Side-chain edits in a minibinder against a sigma-70 region 4 protein

Target sequence: MHIHHREKAIKNFIEYVNQANGDICLDLKEKHRLRDKEAGVIIKNLGKIEQATDLPKLDKLTRDKCLKELKETYDLSIRQIERLTGINRGIVAKA

Starting binder sequence: DEARAEFLFFFIDSSKRFKELIERLLSPISAAERRRLIRDFSRDFERAFARIKRLAAEDPSLTDEHLRLFKGLRAHMRDVLEAFQ

Here is the predicted structure of the unmutated complex.
Amino acid sequence: MHIHHREKAIKNFIEYVNQANGDICLDLKEKHRLRDKEAGVIIKNLGKIEQATDLPKLDKLTRDKCLKELKETYDLSIRQIERLTGINRGIVAKA
Amino acid sequence: DEARAEFLFFFIDSSKRFKELIERLLSPISAAERRRLIRDFSRDFERAFARIKRLAAEDPSLTDEHLRLFKGLRAHMRDVLEAFQ
């Protein structure tokens, strides 16, 4: 039935992504964290901005969503984010 | 190093956005809205895929394994979208 076909395809996708993302995250932890140059690329793409120092110029909700994702998904430290964006580390920590 | 960061971002971002698309496709939406959501996601993903292909051709820090991972992502997403048609 269509329902079983959808469920199987969705399950296969989720399993693929979880395995692939796990491998990528494990590689980061075992080899080295993102350097400032690499983190800058992430920040620019995530914020859709030309420079990491443009991140403070985004509206607060968008900025805080980006800060949260940088910490939680990309494992950037609060100090690294502060250094690259100029955003006060208290704000980065609360996001 | 920069090419590796681009790969990481687009792989994670595309995966997350596709999970969000699945949630929307499972909700009670019109056929027109379904077509729009699929079209908009597919356009954005193909742009990201084209960028990763260019980077892999130009930058030795992206290997065949990186490209294979992105191609696998594309294939799994295609299988899901076909199941909604």

The target was an RNA polymerase sigma-70 region 4 domain-containing protein from the Terrabacteria group, and the site was mostly helical. Helix 1 of the 85-residue binder ran from target E38 and V41, past I24 and Y74, to F13 and I10. Binder helix 3 lay along the target stretch from H5 to Y16.

All structures and effects on binding described here were computed, not measured. Each mutant was made from the best design so far and compared with it, and edited positions always belong to the binder.

1. With L to D at position 69, the binder's predicted hold on the target tightened. This helix 3 residue kept its backbone hydrogen bond to target Y16, so its own contacts did not explain the gain. Elsewhere, binder I12 reached target I24, binder L26 reached target I10, and binder L73 shifted from target F13 to Y16. The edit was carried forward.

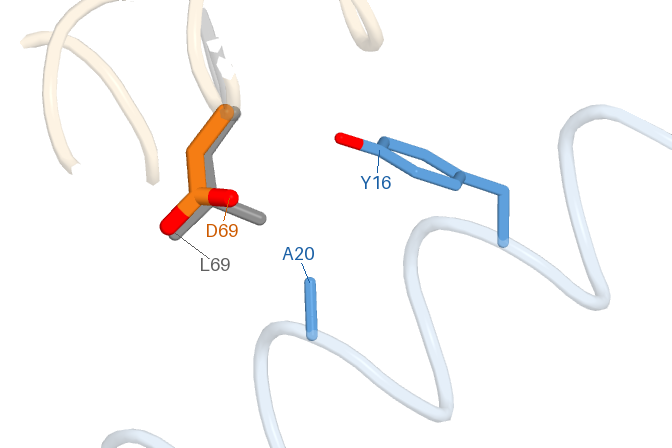
L to D at position 69 near target Y16 and A20, with the old side chain gray, the new one orange and target residues blue. These views use one predicted model apiece and draw its polar contacts as dashes; the text goes by what most predictions agree on, which may be fewer bonds.

2. Carrying L to Y at position 26 and A to D at position 83, the binder was predicted to attach far less firmly. Binder Y26 added contact with target R6, and D83 added a hydrogen bond to that residue's backbone. However, binder R4 lost its hydrogen bonds to the backbone of target H32 and R33. Neither edit was kept.

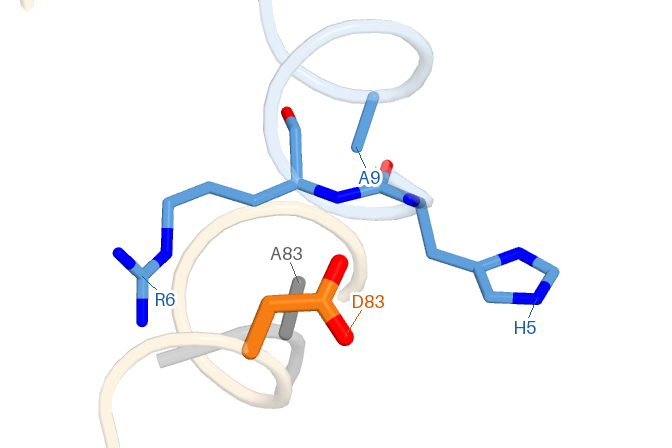
A to D at position 83, with target H5, R6 and A9.

3. Adding R to Q at position 4 and F to K at position 11 was expected to weaken binding. Glutamine gave up arginine's salt bridge to target E38 and its hydrogen bonds to the target loop at H32 and R33. Lysine only grazed target A20 and I24, nonpolar residues the phenylalanine had covered. Either loss could have mattered, and both edits were dropped.

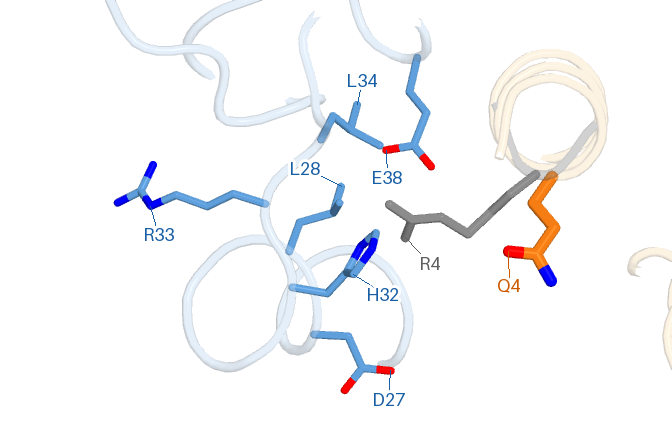
R to Q at position 4, with target H32, R33 and E38.

4. V to Y at position 80 rendered the binder much less potent in modelled binding. Valine had rested against target A9 and I10, whereas tyrosine kept only A9, suggesting that the large ring fitted poorly. Binder R4 also lost its loop hydrogen bonds. Valine stayed.

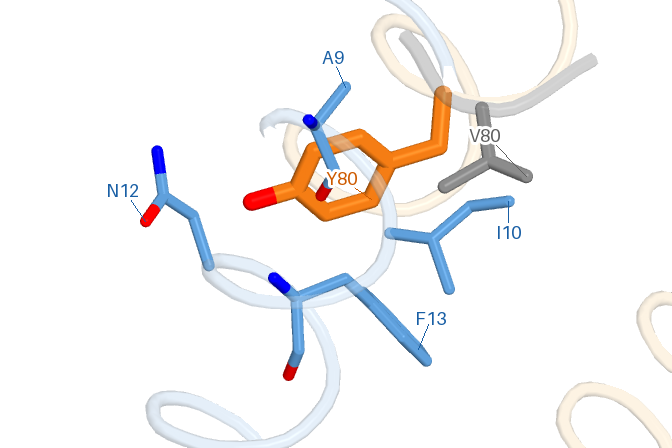
V to Y at position 80, with target A9, I10, N12 and F13.

5. With D to Q at position 79 and F to L at position 84, the computed hold loosened greatly. Position 79 only brushed target A9 in either form. The smaller L84 kept target R6 but no longer reached I10, a plausible cost, and binder R4 lost its salt bridge and loop hydrogen bonds. The mutant was set aside.

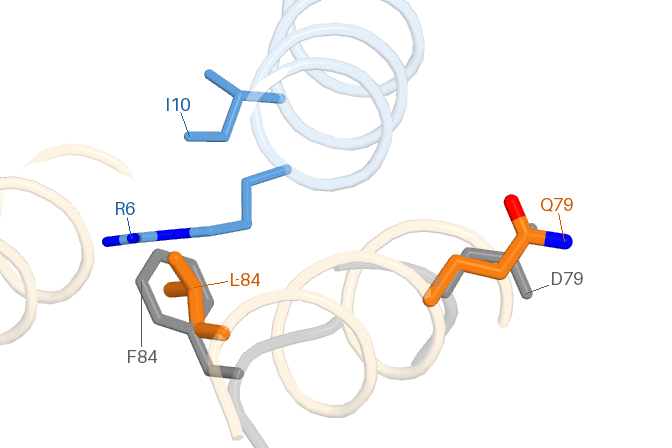
F to L at position 84 and D to Q at position 79, with target R6 and I10.

6. Carrying F to N at both positions 9 and 11, the binder was expected to attach far less firmly. Binder F9 had lain against target N45 and L46, and binder F11 against target A20 and I24. The mutant could not be placed reliably on the target, so lost nonpolar packing was only a likely explanation. Both phenylalanines stayed.

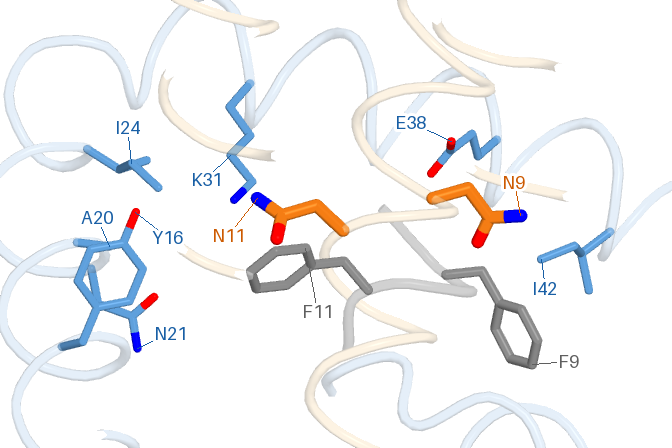
F to N at positions 9 and 11, with target A20, I24, E38 and I42.

7. Adding I to F at position 12 and M to I at position 77 made predicted binding tighter. Binder F12 retained target I24, T73 and Y74 and also reached N21 and C25, apparently filling that space better. Position 77 touched target F13 before and after. The edits' effects were not separated, and both were carried forward.

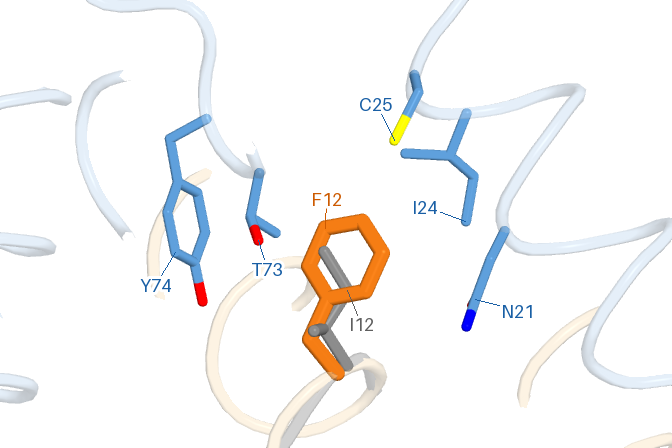
I to F at position 12, with target N21, I24, C25, T73 and Y74.

8. F to H at position 12 left the binder much less potent in predicted binding. Histidine kept target T73 and Y74 and formed a hydrogen bond to E69, but let go of N21, I24 and C25. The new polar bond apparently could not replace the broad packing of a nonpolar ring. Phenylalanine was retained.

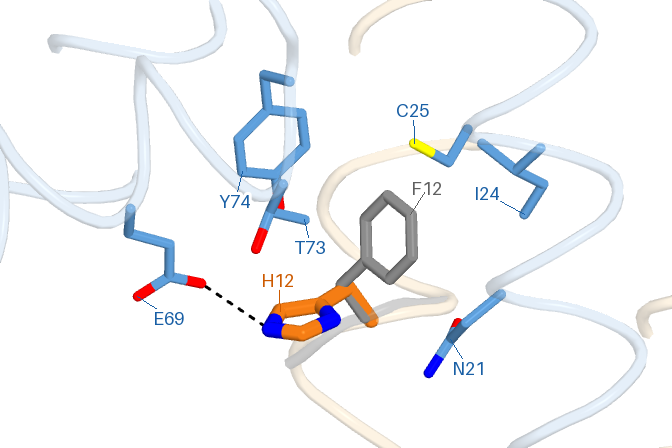
F to H at position 12, with target I24, C25, E69, T73 and Y74.

9. With L to F at position 8 and K to Q at position 16, the modelled hold loosened sharply. Binder F8 touched target I24 and L28 as well as L34, while binder Q16 lost the salt bridge to target E69. Nearby, binder R4 lost part of its contact with the target loop. Neither edit was kept.

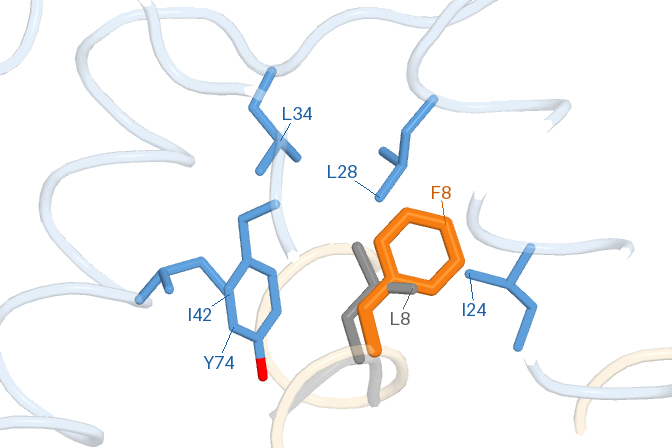
L to F at position 8, with target I24, L28 and L34.

10. Carrying F to W at position 12 and A to G at position 83, the binder was predicted to attach much less firmly. Tryptophan, although larger, missed target C25. Glycine, which tends to destabilize helices, gave up alanine's packing against target H5 and R6 and its backbone hydrogen bond to R6. Either edit could have been responsible, and both were dropped.

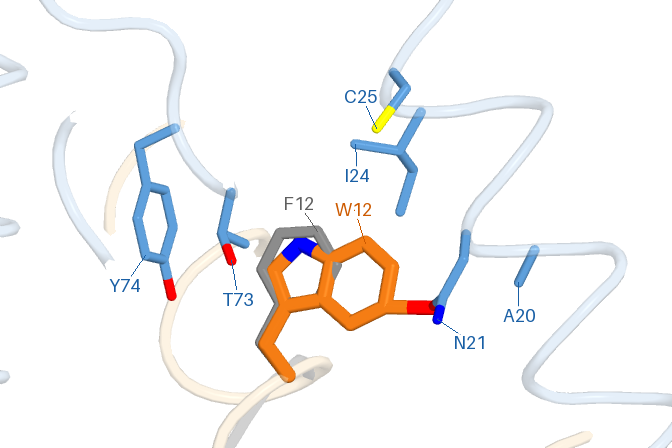
F to W at position 12, with target N21, I24, C25, T73 and Y74.

11. Adding F to S at position 12 and V to L at position 80 was expected to make binding far weaker. Of the ring's partners, the small serine kept only target Y74, while binder L80 added target F13 to A9 and I10. Lost packing at position 12 seemed the likelier cause, though it was not isolated. The mutant was discarded.

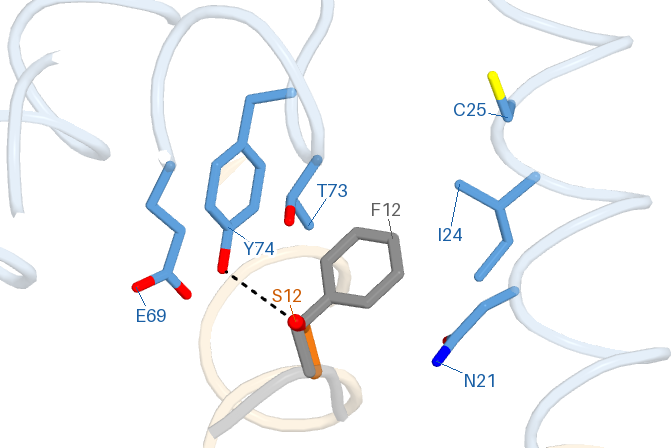
F to S at position 12, with target N21, I24, C25, T73 and Y74.

12. D to S at position 1 and F to W at position 7 rendered the binder more potent in computed binding. Aspartate had formed a salt bridge with target R35 but sat near the like-charged E38. Serine exchanged both interactions for a backbone hydrogen bond to E38. Binder W7 settled against target I24, which phenylalanine had only skimmed. Less repulsion, better packing or both may have helped, and the pair was carried forward.

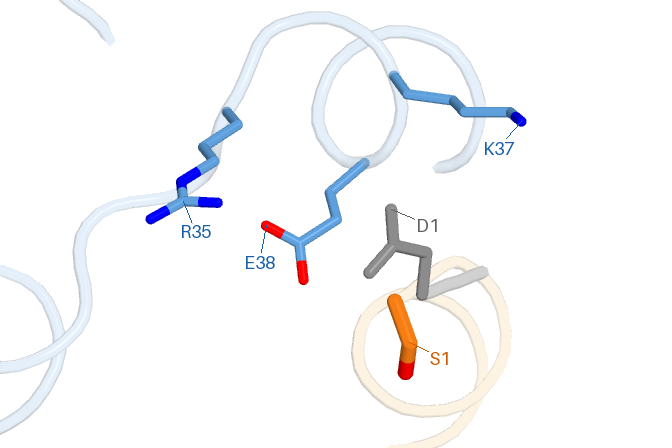
D to S at position 1, with target R35, K37 and E38.

13. With F to L at both positions 9 and 11, the predicted hold loosened greatly. Binder L9 kept target N45 and L46 and added I42, but binder L11 lost target A20. Binder F12 and K16 also parted from target C25 and E69, respectively. Nonpolar character alone seemed insufficient for this pair, and both rings stayed.

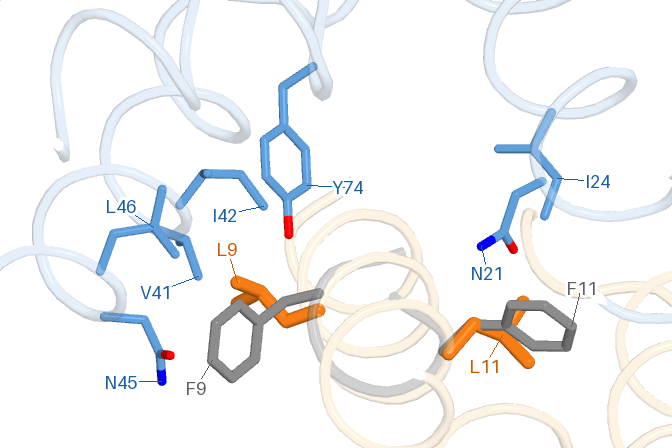
F to L at positions 9 and 11, with target I24, I42, N45 and L46.

14. Carrying H to Y at position 76, the binder was expected to attach with about equal firmness. Either ring lay against target N12, F13 and Y16, which suggested that this surface accepted both. The best design so far kept histidine.

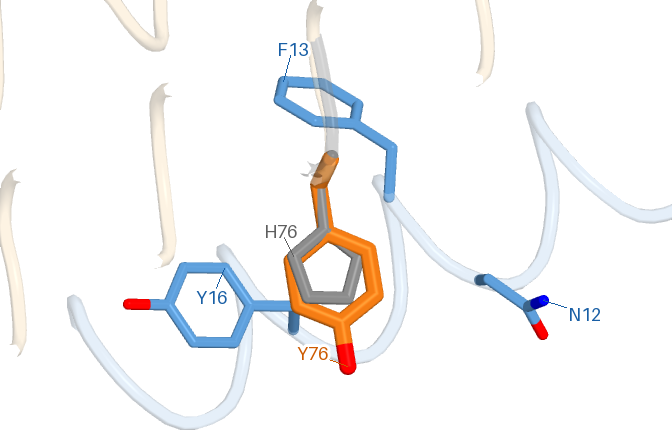
H to Y at position 76, with target N12, F13 and Y16.

15. Adding F to W at position 9 and F to L at position 18 made modelled binding weaker. Binder W9 kept target N45 but lost L46. Binder L18 still met target F13, although binder I77 no longer did, and binder L26 left target I10. The cost could not be assigned to one edit, and neither was kept.

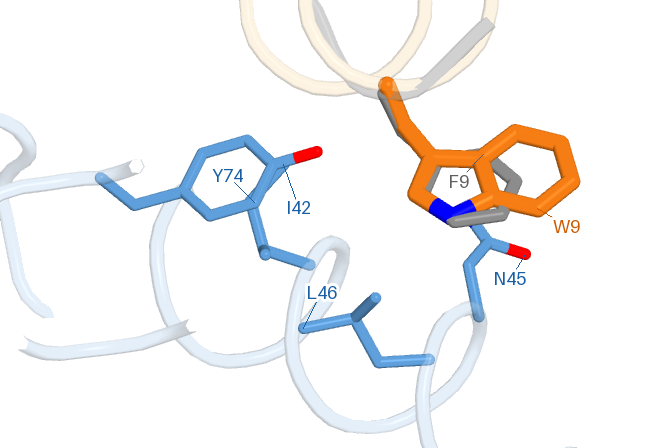
F to W at position 9, with target I42, N45, L46 and Y74.

16. R to N at position 4 and A to Y at position 83 rendered the binder less potent in predicted binding. Like glutamine earlier, the short, neutral asparagine made no lasting contact with the target. Binder Y83 added target A9 but lost the backbone hydrogen bond to target R6. The lost polar bonds probably outweighed the extra packing, and both edits were dropped.

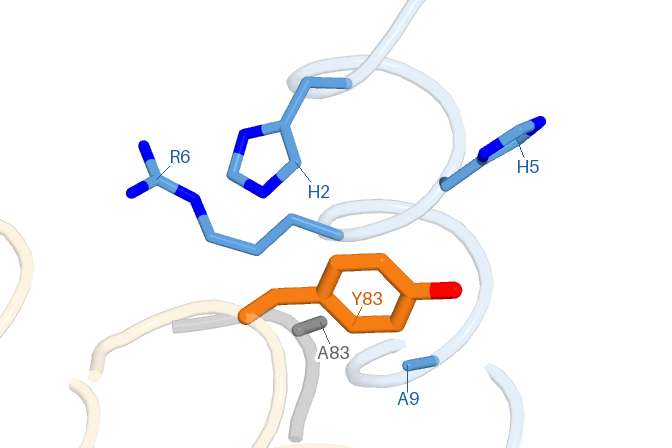
A to Y at position 83, with target H2, H5, R6 and A9.

17. With K to Q at position 16 alone, the computed hold was essentially unchanged. The salt bridge to target E69 disappeared, so it seemed to contribute little. This pointed to L to F at position 8 as the main liability in mutant 9, although the two mutants had different parents. Lysine was retained.

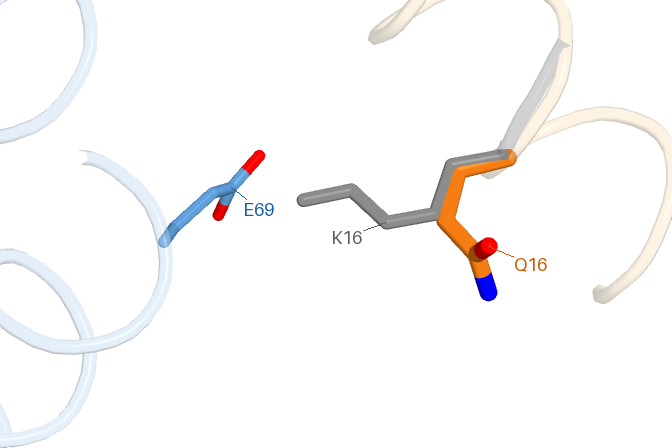
K to Q at position 16, with target E69.

The best design overall was mutant 12, predicted to bind far better than the start. It carried D to S at position 1, F to W at position 7, I to F at position 12, L to D at position 69 and M to I at position 77.

Final binder sequence: SEARAEWLFFFFDSSKRFKELIERLLSPISAAERRRLIRDFSRDFERAFARIKRLAAEDPSLTDEHLRDFKGLRAHIRDVLEAFQ

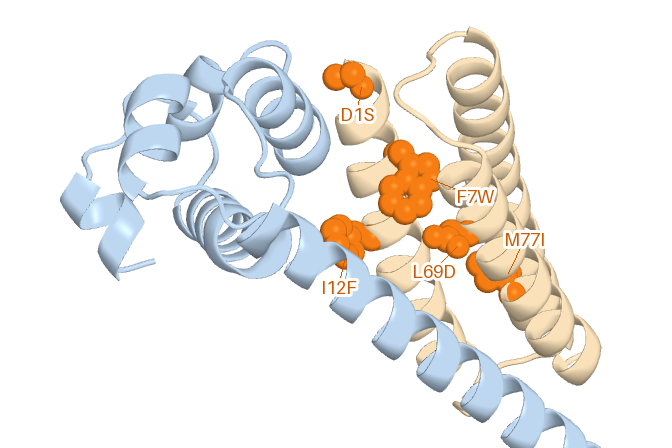
The whole final complex, with the target pale blue, the binder pale orange and side chains that differ from the start as orange spheres.

On binder helix 1, the predictions favored phenylalanine at position 12, spanning target N21, I24, C25, T73 and Y74. With evidence only from paired edits, they also favored phenylalanines at 9 and 11, leucine at 8, and arginine at 4 to reach target E38 and the neighboring loop. A neutral serine at 1 and tryptophan at 7 were favored together.

On binder helix 3, they favored aspartate at 69 and a compact valine at 80 against target A9 and I10. Less directly, they supported alanine at 83 beside target H5 and R6, and phenylalanine at 84 to reach target I10. Position 76 tolerated tyrosine, just as position 16 on helix 1 tolerated glutamine.

The clearest choices to avoid were histidine at 12 and tyrosine at 80, followed by serine at 12, shorter neutral residues at 4, phenylalanine at 8, and removal of both rings at 9 and 11. Across this site, predicted binding seemed to depend more on the fit of a side chain than on its bulk.